Mutating a nanobody against a Chromatiales glycosyltransferase-like protein

The starting design is a 125-residue nanobody (VHH) that is modelled lying across two helical stretches of its target, using its framework as well as its CDR loops. The target is a glycosyltransferase subfamily 4-like N-terminal domain-containing protein from Chromatiales, and the sequence here may be just one domain of it. All structures and effects on binding are computed by a model, not measured.

Target sequence: MRKTDLAIGHINLAKSFDRTSESFVSLVEGLQEKGVAQHVLVRNATLAKKLDAMDDIAVGPVVRSAVMAYCLMPQLDIVHIHDMAAGQAGLLLALTRSIPFVLTHRGDFEGGTGALAQAIYRRASRIICCDDSEVSILRHLEPTLRIEIIPDIERSGAADAHLRVYQNSQRMPTAGSSGIQ

Starting nanobody: QVQLVESGGGSVQAGGSLRLSCAASGQTDSSSMLGWFRQAPGKEREGVAALFRFIGLIYYADSVKGRFTVSLDNAKNTVYLQMNSLKPEDTALYYCAAVNPGPDGSSGRPNKLYWGQGTQVTVSA

Backbone model:
């Protein structure tokens, strides 16, 4: 699959505009420079406005909940979940629309570590971390996770690393030779 | 095509209860989600509670967990929202919503999202 053929969705339900928002903007910019089709749903209005000023980024309405993000996300190749508040949207998209998702873990477990969190992590095609500091905690939550380390590096390299993860995260057909989805 | 009509809104004191109803008609057998959203003045619409029928999952917003219950009467095609222990911050226009997959359920087609007209809930201190 060529990089320019990929269409991805982003869901970021962070309430505040902070350093993680800047990293998110940098990733979107890097992917845009590589010709990736992107649809973005965010909670923070300042973040939405900043992204909407960028060329060739489809920015949806501001969303305050995972279920609204689920309702508004178009059919895409893969969805990138940027926080645990958005995790339920990834789970719903995977279970009801067969859209795979990847999840970036930033070390915040304030959404809990119960059955729902386990379901979200187990269903994600890949978990992206910036380093290995949370790997043992994540393995305790779900031993079978596929964890990818993408360090905080310059924009073009980060975009390339993410593209490799997206390409490797697409779901295999479920019925082998029968072709049943 | 799905049509949604809400009822049961009104005014109640904090700590009180209300039950909202949403009568659904049309191609409701295809709806993968039936649920409730709300919009307070000056705020974006937010999800409150939803039933994901084909996977058996029920969604609740953190702010309403333990206080609100969503349910479906399949015979009447009616979605209910039982709201207990109401707080002034629950004051909003409450909308029923349905999500249907695209025609034939094929990949690459957008979901169809249907809204009702809304019913007002006002909770006084």
């Amino acid at each position: 699959m060529r990089k320019t053929d990929l269409a991805i969705g982003h869901i970021n339900l962070a309430k505040s505009f902070d350093r993680t928002s800047e990293s998110f903007v940098s990733l979107v910019e890097g992917l845009q420079e590589k010709g990736v089709a992107q649809h973005v749903l965010v909670r923070n209005a300042t973040l939405a406005k900043k992204l909407d000023a960028m060329d060739d980024i489809a920015v949806g309405p501001v969303v305050r909940s995972a279920v609204m993000a689920y309702c508004l996300m178009p059919q895409l190749d893969i969805v990138h979940i940027h926080d645990m508040a958005a995790g339920q949207a990834g789970l719903l998209l995977a279970l009801t629309r067969s859209i795979p998702f990847v999840l970036t873990h930033r070390g915040d477990f304030e959404g809990g570590t119960g059955a729902l969190a386990q379901a979200i992590y187990r269903r994600a095609s890949r978990i992206i971390c910036c380093d290995d500091s949370e790997v043992s905690i994540l393995r305790h939550l779900e031993p079978t996770l596929r964890i990818e380390i993408i360090p905080d590096i310059e924009r073009s390299g980060a975009a390339d690393a993410h593209l490799r993860v997206y390409q490797n995260s697409q779901r295999m057909p479920t019925a082998g030779s029968s072709g049943i989805q | 095509q799905v049509q949604l009509v809400e009822s049961g809104g009104g005014s109640v004191q904090a700590g009180g209860s209300l039950r909202l109803s949403c009568a659904a008609s049309g191609q409701t057998d295809s709806s993968s989600m039936l649920g409730w959203f709300r919009q307070a003045p000056g705020k974006e619409r937010e999800g409150v509670a939803a039933l994901f029928r084909f996977i058996g999952l029920i969604y609740y917003a953190d702010s309403v967990k333990g206080r609100f219950t969503v349910s479906l009467d399949n015979a009447k095609n009616t979605v209910y929202l039982q709201m207990n222990s109401l707080k002034p911050e629950d004051t909003a226009l409450y909308y029923c919503a349905a999500v249907n997959p695209g025609p034939d359920g094929s990949s690459g087609r957008p979901n169809k999202l249907y809204w009702g007209q809304g019913t007002q809930v006002t909770v006084s201190a």

Numbering runs sequentially along each chain, with no antibody scheme. The nanobody's framework residues Phe37, Arg45 and Trp115 gather around the target's Val67 and Met68, while its Glu44 and Gly47 meet the target loop just before them. In CDR2, Phe52, Ile55 and Tyr59 together cover target Val67, Tyr70, Gln88, Leu92, Leu95 and Thr96. CDR3 reaches target Cys71 and Arg97. Mutations are always in the nanobody, and each design is built on and compared with the reference, meaning the best design so far.

The first design changes Ser32 to Leu in CDR1, where the serine only grazes the target's Tyr70. It ranks higher and becomes the reference. The leucine rests against target Arg97, and the nanobody's Phe37 picks up target Cys71. Arginine has a hydrocarbon stalk beneath its charged tip, which may give leucine a surface that serine is too short to reach.

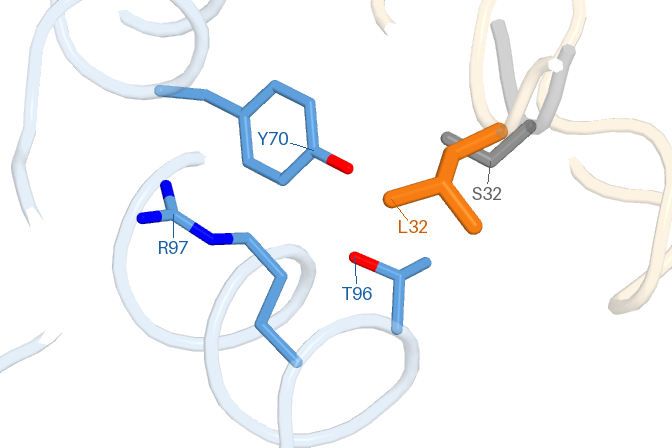
Ser32 to Leu near target Tyr70, Thr96 and Arg97, with the old side chain gray, the new one orange and target residues blue. Each close-up shows one of several predicted models, with close polar atoms joined by dashes; only those that persist from model to model count as bonds in the text.

Next comes Lys112 to Pro in CDR3, at a position with no consistent target contact. The design is much less likely to bind, by the model, which cannot place it reliably. Proline restricts the backbone and removes its hydrogen bond donor, so it could distort the loop between two contacting residues, the nanobody's Asn111 and Leu113.

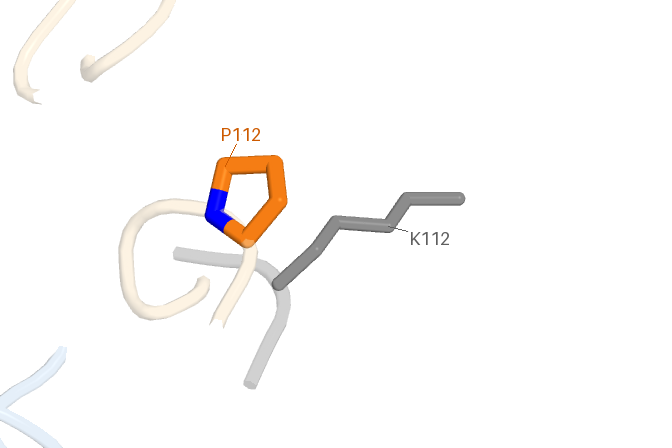
Lys112 to Pro, with no target residue close enough to draw.

Asn111 to Val alters the CDR3 residue that lies against target Arg97. This mutation is expected to enhance affinity, so it joins Leu32 in the reference. Valine keeps the same partner. Plausibly a compact nonpolar group suits the arginine's stalk better than an amide, which must give up water to sit there.

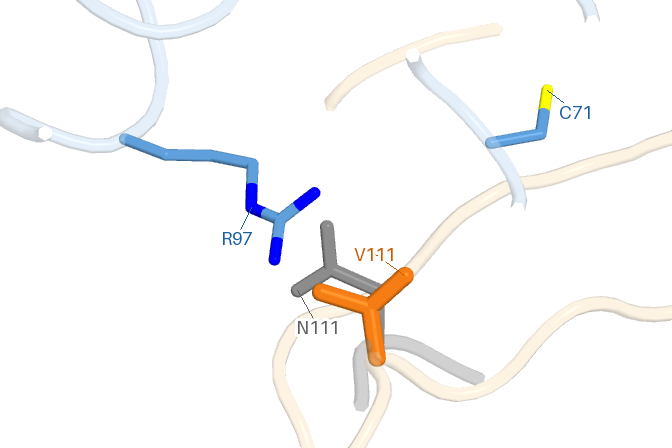
Asn111 to Val beside target Cys71 and Arg97.

In CDR2, Ile55 to Tyr replaces a side chain nestled against target Leu95 and Thr96. The result is a far poorer predicted binder. Tyrosine keeps both partners and adds a hydrogen bond to the Leu95 backbone, but the nanobody's Phe37, Phe52 and Trp115 lose their contacts with target Cys71, Val67 and Met68, respectively. The larger ring probably shifts the nanobody, costing more than the new bond returns.

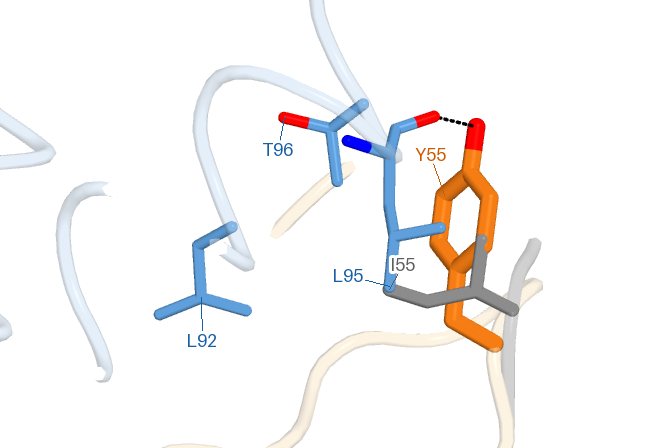
Ile55 to Tyr with target Leu92, Leu95 and Thr96.

Gly108 to Glu puts an acid in CDR3, where the glycine just brushes target Gln75. It ranks far lower, and no dependable binding mode emerges. Repulsion is a reasonable guess, since the target's Asp5 and Asp77 are within reach of a long side chain here.

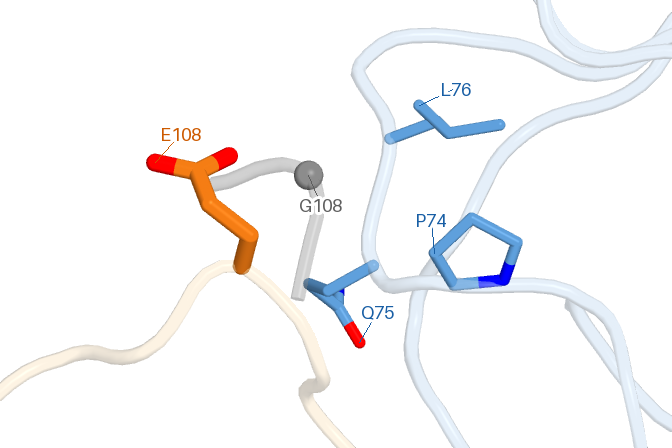
Gly108 to Glu, overlaid on the earlier design's pose, near target Pro74, Gln75 and Leu76.

Gly108 to Arg gives that same glycine near Gln75 the opposite charge. The ranking hardly moves, and the glycine stays. Arginine does form a salt bridge with target Asp77, but an exposed ion pair may only just repay the cost of shedding water and ordering a flexible side chain.

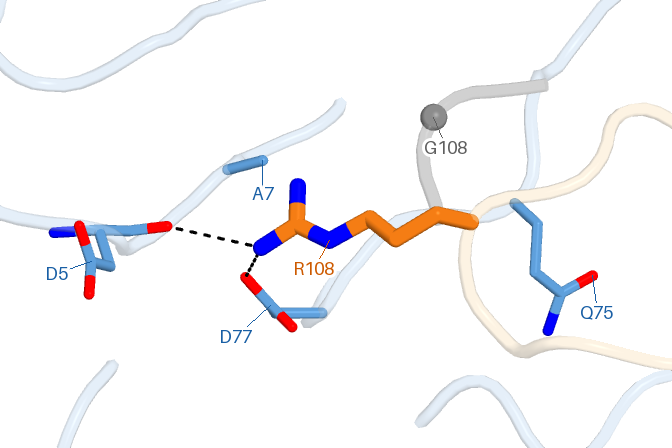
Gly108 to Arg, with the old binder overlaid on the new pose, among target Asp5, Ala7, Gln75 and Asp77.

Back in CDR1, Leu32 to Phe enlarges a residue that, in the current reference, lightly touches target Tyr70, Thr96 and Arg97. Predicted affinity drops sharply. The ring only skims Tyr70 and Thr96, while the nanobody's Ile55 loses Thr96 and its Val99 loses Cys71. This spot seems to accommodate leucine more easily than a broad, rigid ring.

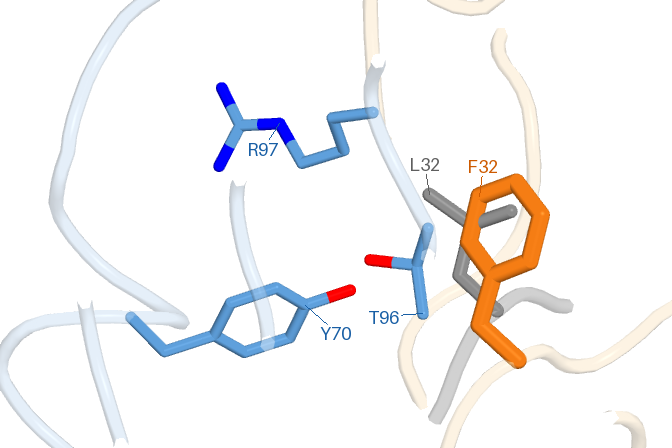
Leu32 to Phe beside target Tyr70, Thr96 and Arg97.

The next design combines Ile55 to Arg, Tyr59 to Glu, Ser106 to Ala and Pro110 to Ile. Ile55 contacts target Leu95 and Thr96, Tyr59 contacts Val67 and Gln88, and the other two have no stable partner. The model finds it much less likely to bind and gives no trustworthy pose. Putting charges against a largely nonpolar surface is a likely cause, though the mutations cannot be judged separately.

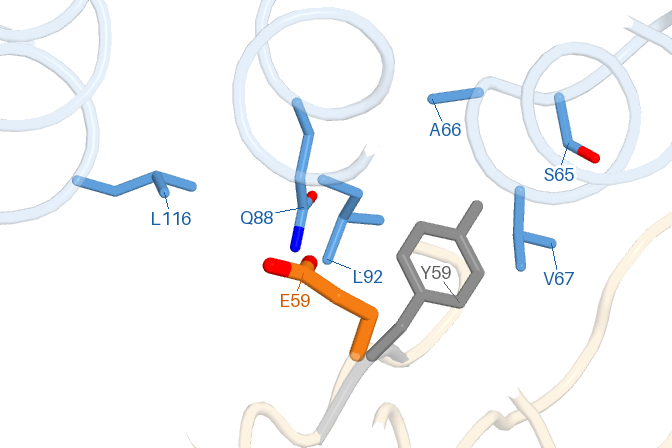
Tyr59 to Glu, overlaid on the earlier design's pose, near target Val67, Gln88 and Leu92.

Leu57 to Phe changes a CDR2 residue that makes only glancing contact with target Leu92 and Leu95. This is a better predicted binder, and Phe57 is carried forward. The ring settles against target Leu92 and Leu116, apparently filling hydrophobic space that leucine leaves open.

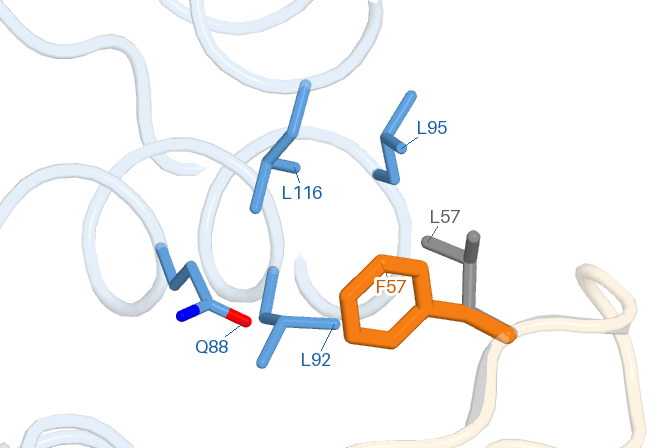
Leu57 to Phe with target Gln88, Leu92, Leu95 and Leu116.

Gly108 to Arg is now tried on this reference, where the glycine still grazes target Gln75. It ranks about level and is not kept. This time the arginine merely brushes target Asp5 and Gln75, which suggests that the earlier salt bridge is not a firm feature.

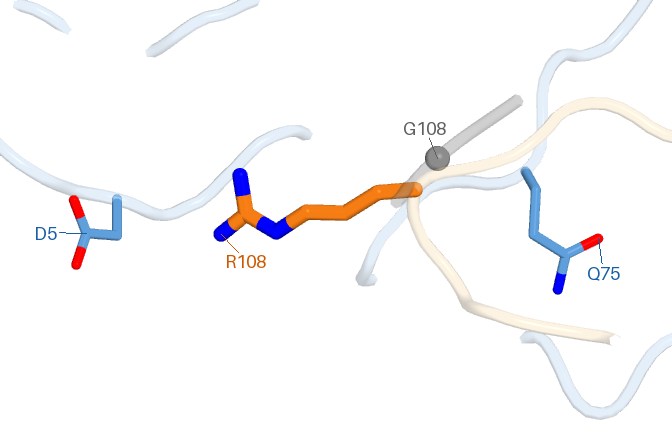
Gly108 to Arg near target Asp5 and Gln75.

Another design groups Phe57 to Ser, Tyr59 to Phe, Pro101 to Leu and Val111 to Tyr. In the reference, Phe57 contacts target Leu92 and Leu116, Tyr59 contacts Val67 and Gln88, Val111 contacts Arg97, and Pro101 has no regular partner. The set is expected to reduce affinity greatly. The nanobody docks differently, with Tyr111 against target Leu91, Leu116 and Ala119, Phe59 against Cys71, Ser57 grazing Val67 and Leu101 unengaged. Changing several interface residues at once may undo the original fit, but no single culprit can be named.

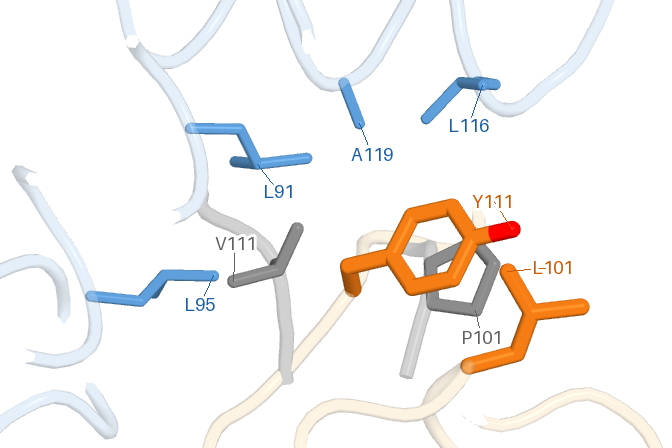
Val111 to Tyr and Pro101 to Leu, with the old binder overlaid on the new pose, and target Leu91, Leu95, Leu116 and Ala119.

Lys112 to Pro is tested on the current reference, where the lysine still has no lasting target contact. It ranks much lower. The proline has no partner either, and although the nanobody's Met33 gains target Tyr70, its Glu44 loses Val62, Trp115 loses Met68 and Gly47 loses a backbone hydrogen bond to Ser65. That fits a backbone distortion spreading to the framework face.

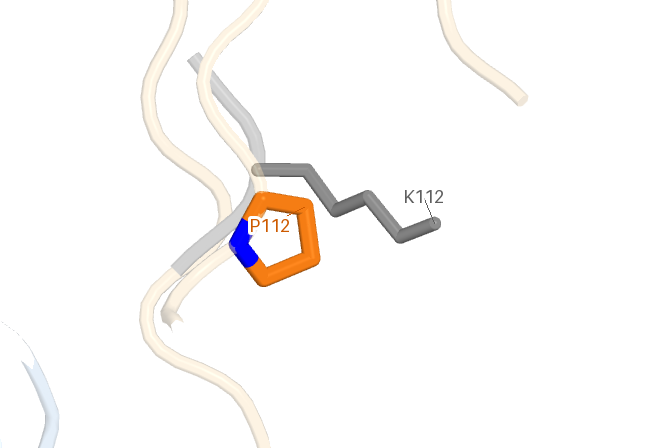
Lys112 to Pro, shown with no target residue in drawing range.

Ser107 to Thr adds a methyl group to a CDR3 residue that does not consistently meet the target. Predicted binding is essentially unchanged, so the serine remains. Threonine just reaches target Gln75, probably too lightly to matter.

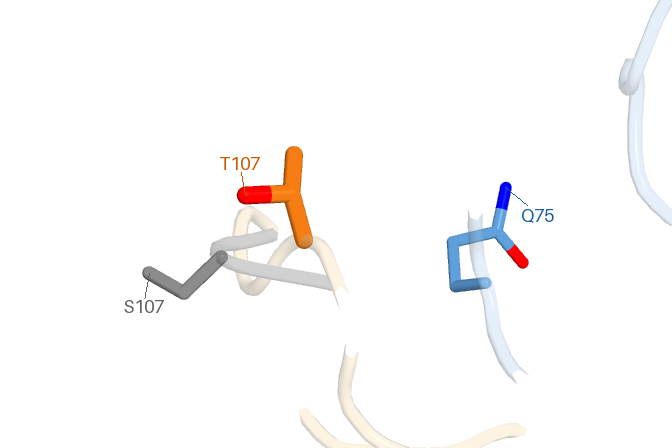
Ser107 to Thr near target Gln75.

Gly108 to Gln offers a neutral polar side chain in place of the glycine skimming target Gln75. The design is about as likely to bind as the reference, by the model, and is set aside. Glutamine makes the same faint contact. Because it resembles glutamate in size, this points to charge as the trouble with Glu108.

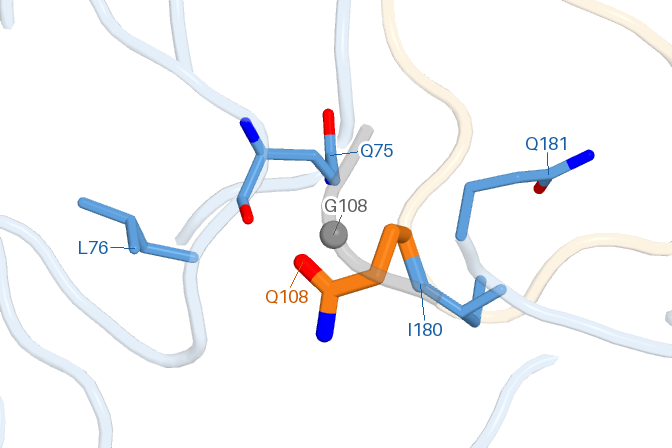
Gly108 to Gln with target Gln75, Leu76, Ile180 and Gln181.

Gly108 to Met tries a flexible nonpolar chain at the same spot by target Gln75. The two designs rank about equally, leaving the reference as it is. Methionine brushes target Gln75, Arg97 and Ser98, seemingly without finding a pocket.

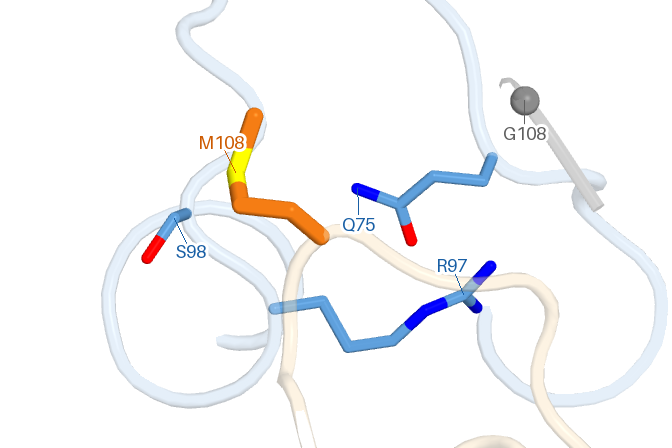
Gly108 to Met, with the old binder overlaid on the new pose, near target Gln75, Arg97 and Ser98.

The following design reworks CDR3 with Gly102 to Leu, Ser106 to Val, Gly108 to Arg and Arg109 to Gly. Gly102 and Ser106 have no stable partners, while Gly108 and Arg109 lightly touch target Gln75. It ranks higher, and all four mutations enter the reference. Leu102 now leans on target Gln75, Gly109 forms a backbone-to-backbone hydrogen bond with Gln75, and Arg108 makes salt bridges to target Asp5 and Asp77 while resting on Ala7. Val106 stays free, and the nanobody's Met33 gains target Tyr70. Arg108 alone makes no difference, so the gain seems to need at least one of the other mutations. Perhaps glycine at 109 lets the loop approach and position the arginine.

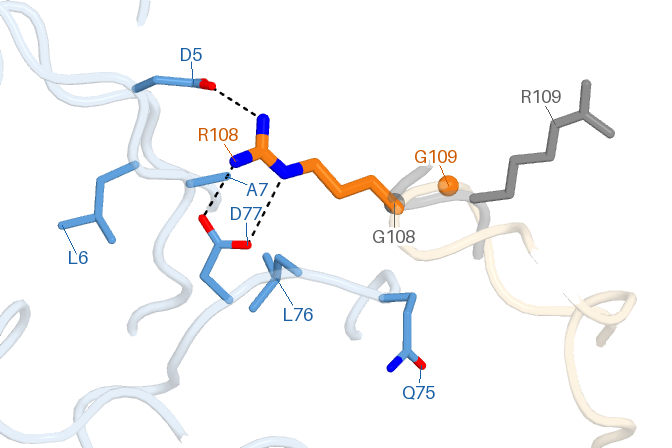
Gly108 to Arg and Arg109 to Gly with target Asp5, Ala7, Gln75 and Asp77.

Then come Leu32 to Met, Phe57 to Tyr, Leu102 to Phe and Gly109 to Arg together. The old residues contact target Arg97, Leu92, Gln75 and the Gln75 backbone, respectively. This is a much poorer predicted binder. Tyr57 keeps Leu92 and adds a hydrogen bond to target Gln88, and the nanobody's Pro101 gains Thr96. However, Met32 loses steady contact, Phe102 only grazes Thr96, and Arg109 brushes Pro74 and Gln75 without the backbone bond. The nanobody's Arg108 also loses Asp5, and its Val99 loses Tyr70. A loosened CDR3 could explain the drop, but the blame cannot be divided.

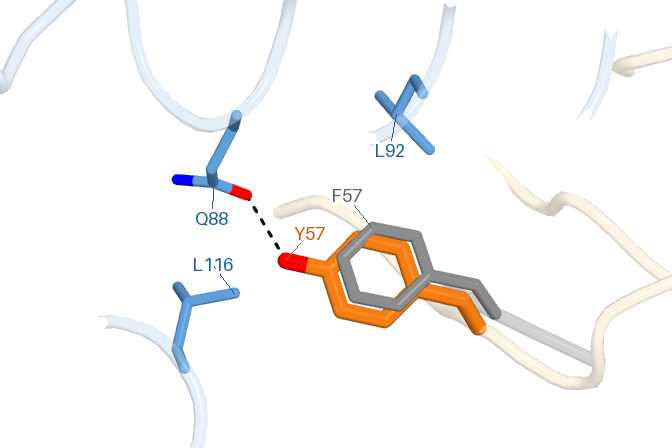
Phe57 to Tyr beside target Gln88, Leu92 and Leu116.

Val111 to Ile lengthens the side chain against target Arg97 by one carbon. No real change in affinity is expected, and valine is retained. Isoleucine has the same partner, so either branched residue appears to serve.

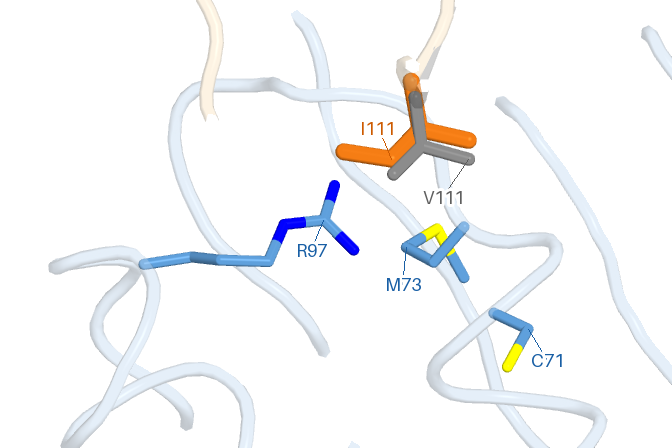
Val111 to Ile with target Cys71, Met73 and Arg97.

The best design overall carries Leu32, Phe57, Leu102, Val106, Arg108, Gly109 and Val111. It ranks far above the start, and its interface is predicted with confidence.

Final nanobody: QVQLVESGGGSVQAGGSLRLSCAASGQTDSSLMLGWFRQAPGKEREGVAALFRFIGFIYYADSVKGRFTVSLDNAKNTVYLQMNSLKPEDTALYYCAAVNPLPDGVSRGPVKLYWGQGTQVTVSA

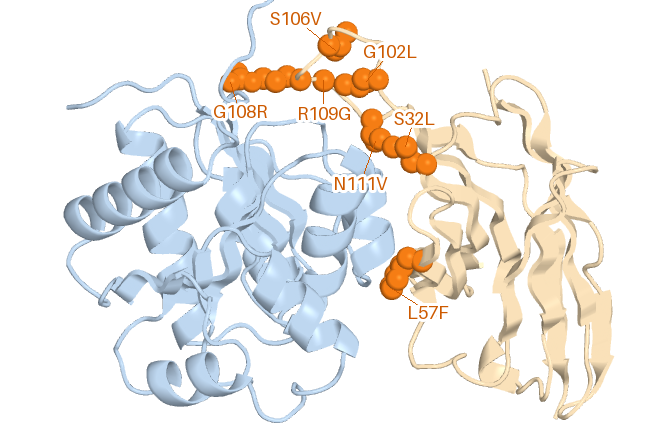
The whole final complex, with the target pale blue, the nanobody pale orange and side chains that differ from the start as orange spheres.

The predictions favor a binder that covers the target's two helical stretches with closely fitted, mostly nonpolar side chains. The nanobody's Phe37, Arg45, Phe52, Tyr59, Val99, Leu113 and Trp115 carry the contact with target Val67, Met68, Tyr70 and Cys71. Toward target Leu92, Leu95 and Thr96, the model prefers phenylalanine at 57 and isoleucine at 55. Beside target Arg97 it prefers aliphatic residues, leucine at 32 and valine or isoleucine at 111. At the polar edge formed by target Asp5, Gln75 and Asp77, it favors Arg108 as part of a set with Leu102, Val106 and Gly109.

The same predictions argue against tyrosine at 55, phenylalanine at 32, glutamate at 108 and proline at 112. They also suggest that an added hydrogen bond or salt bridge is not enough by itself, especially when existing packing is lost along the way.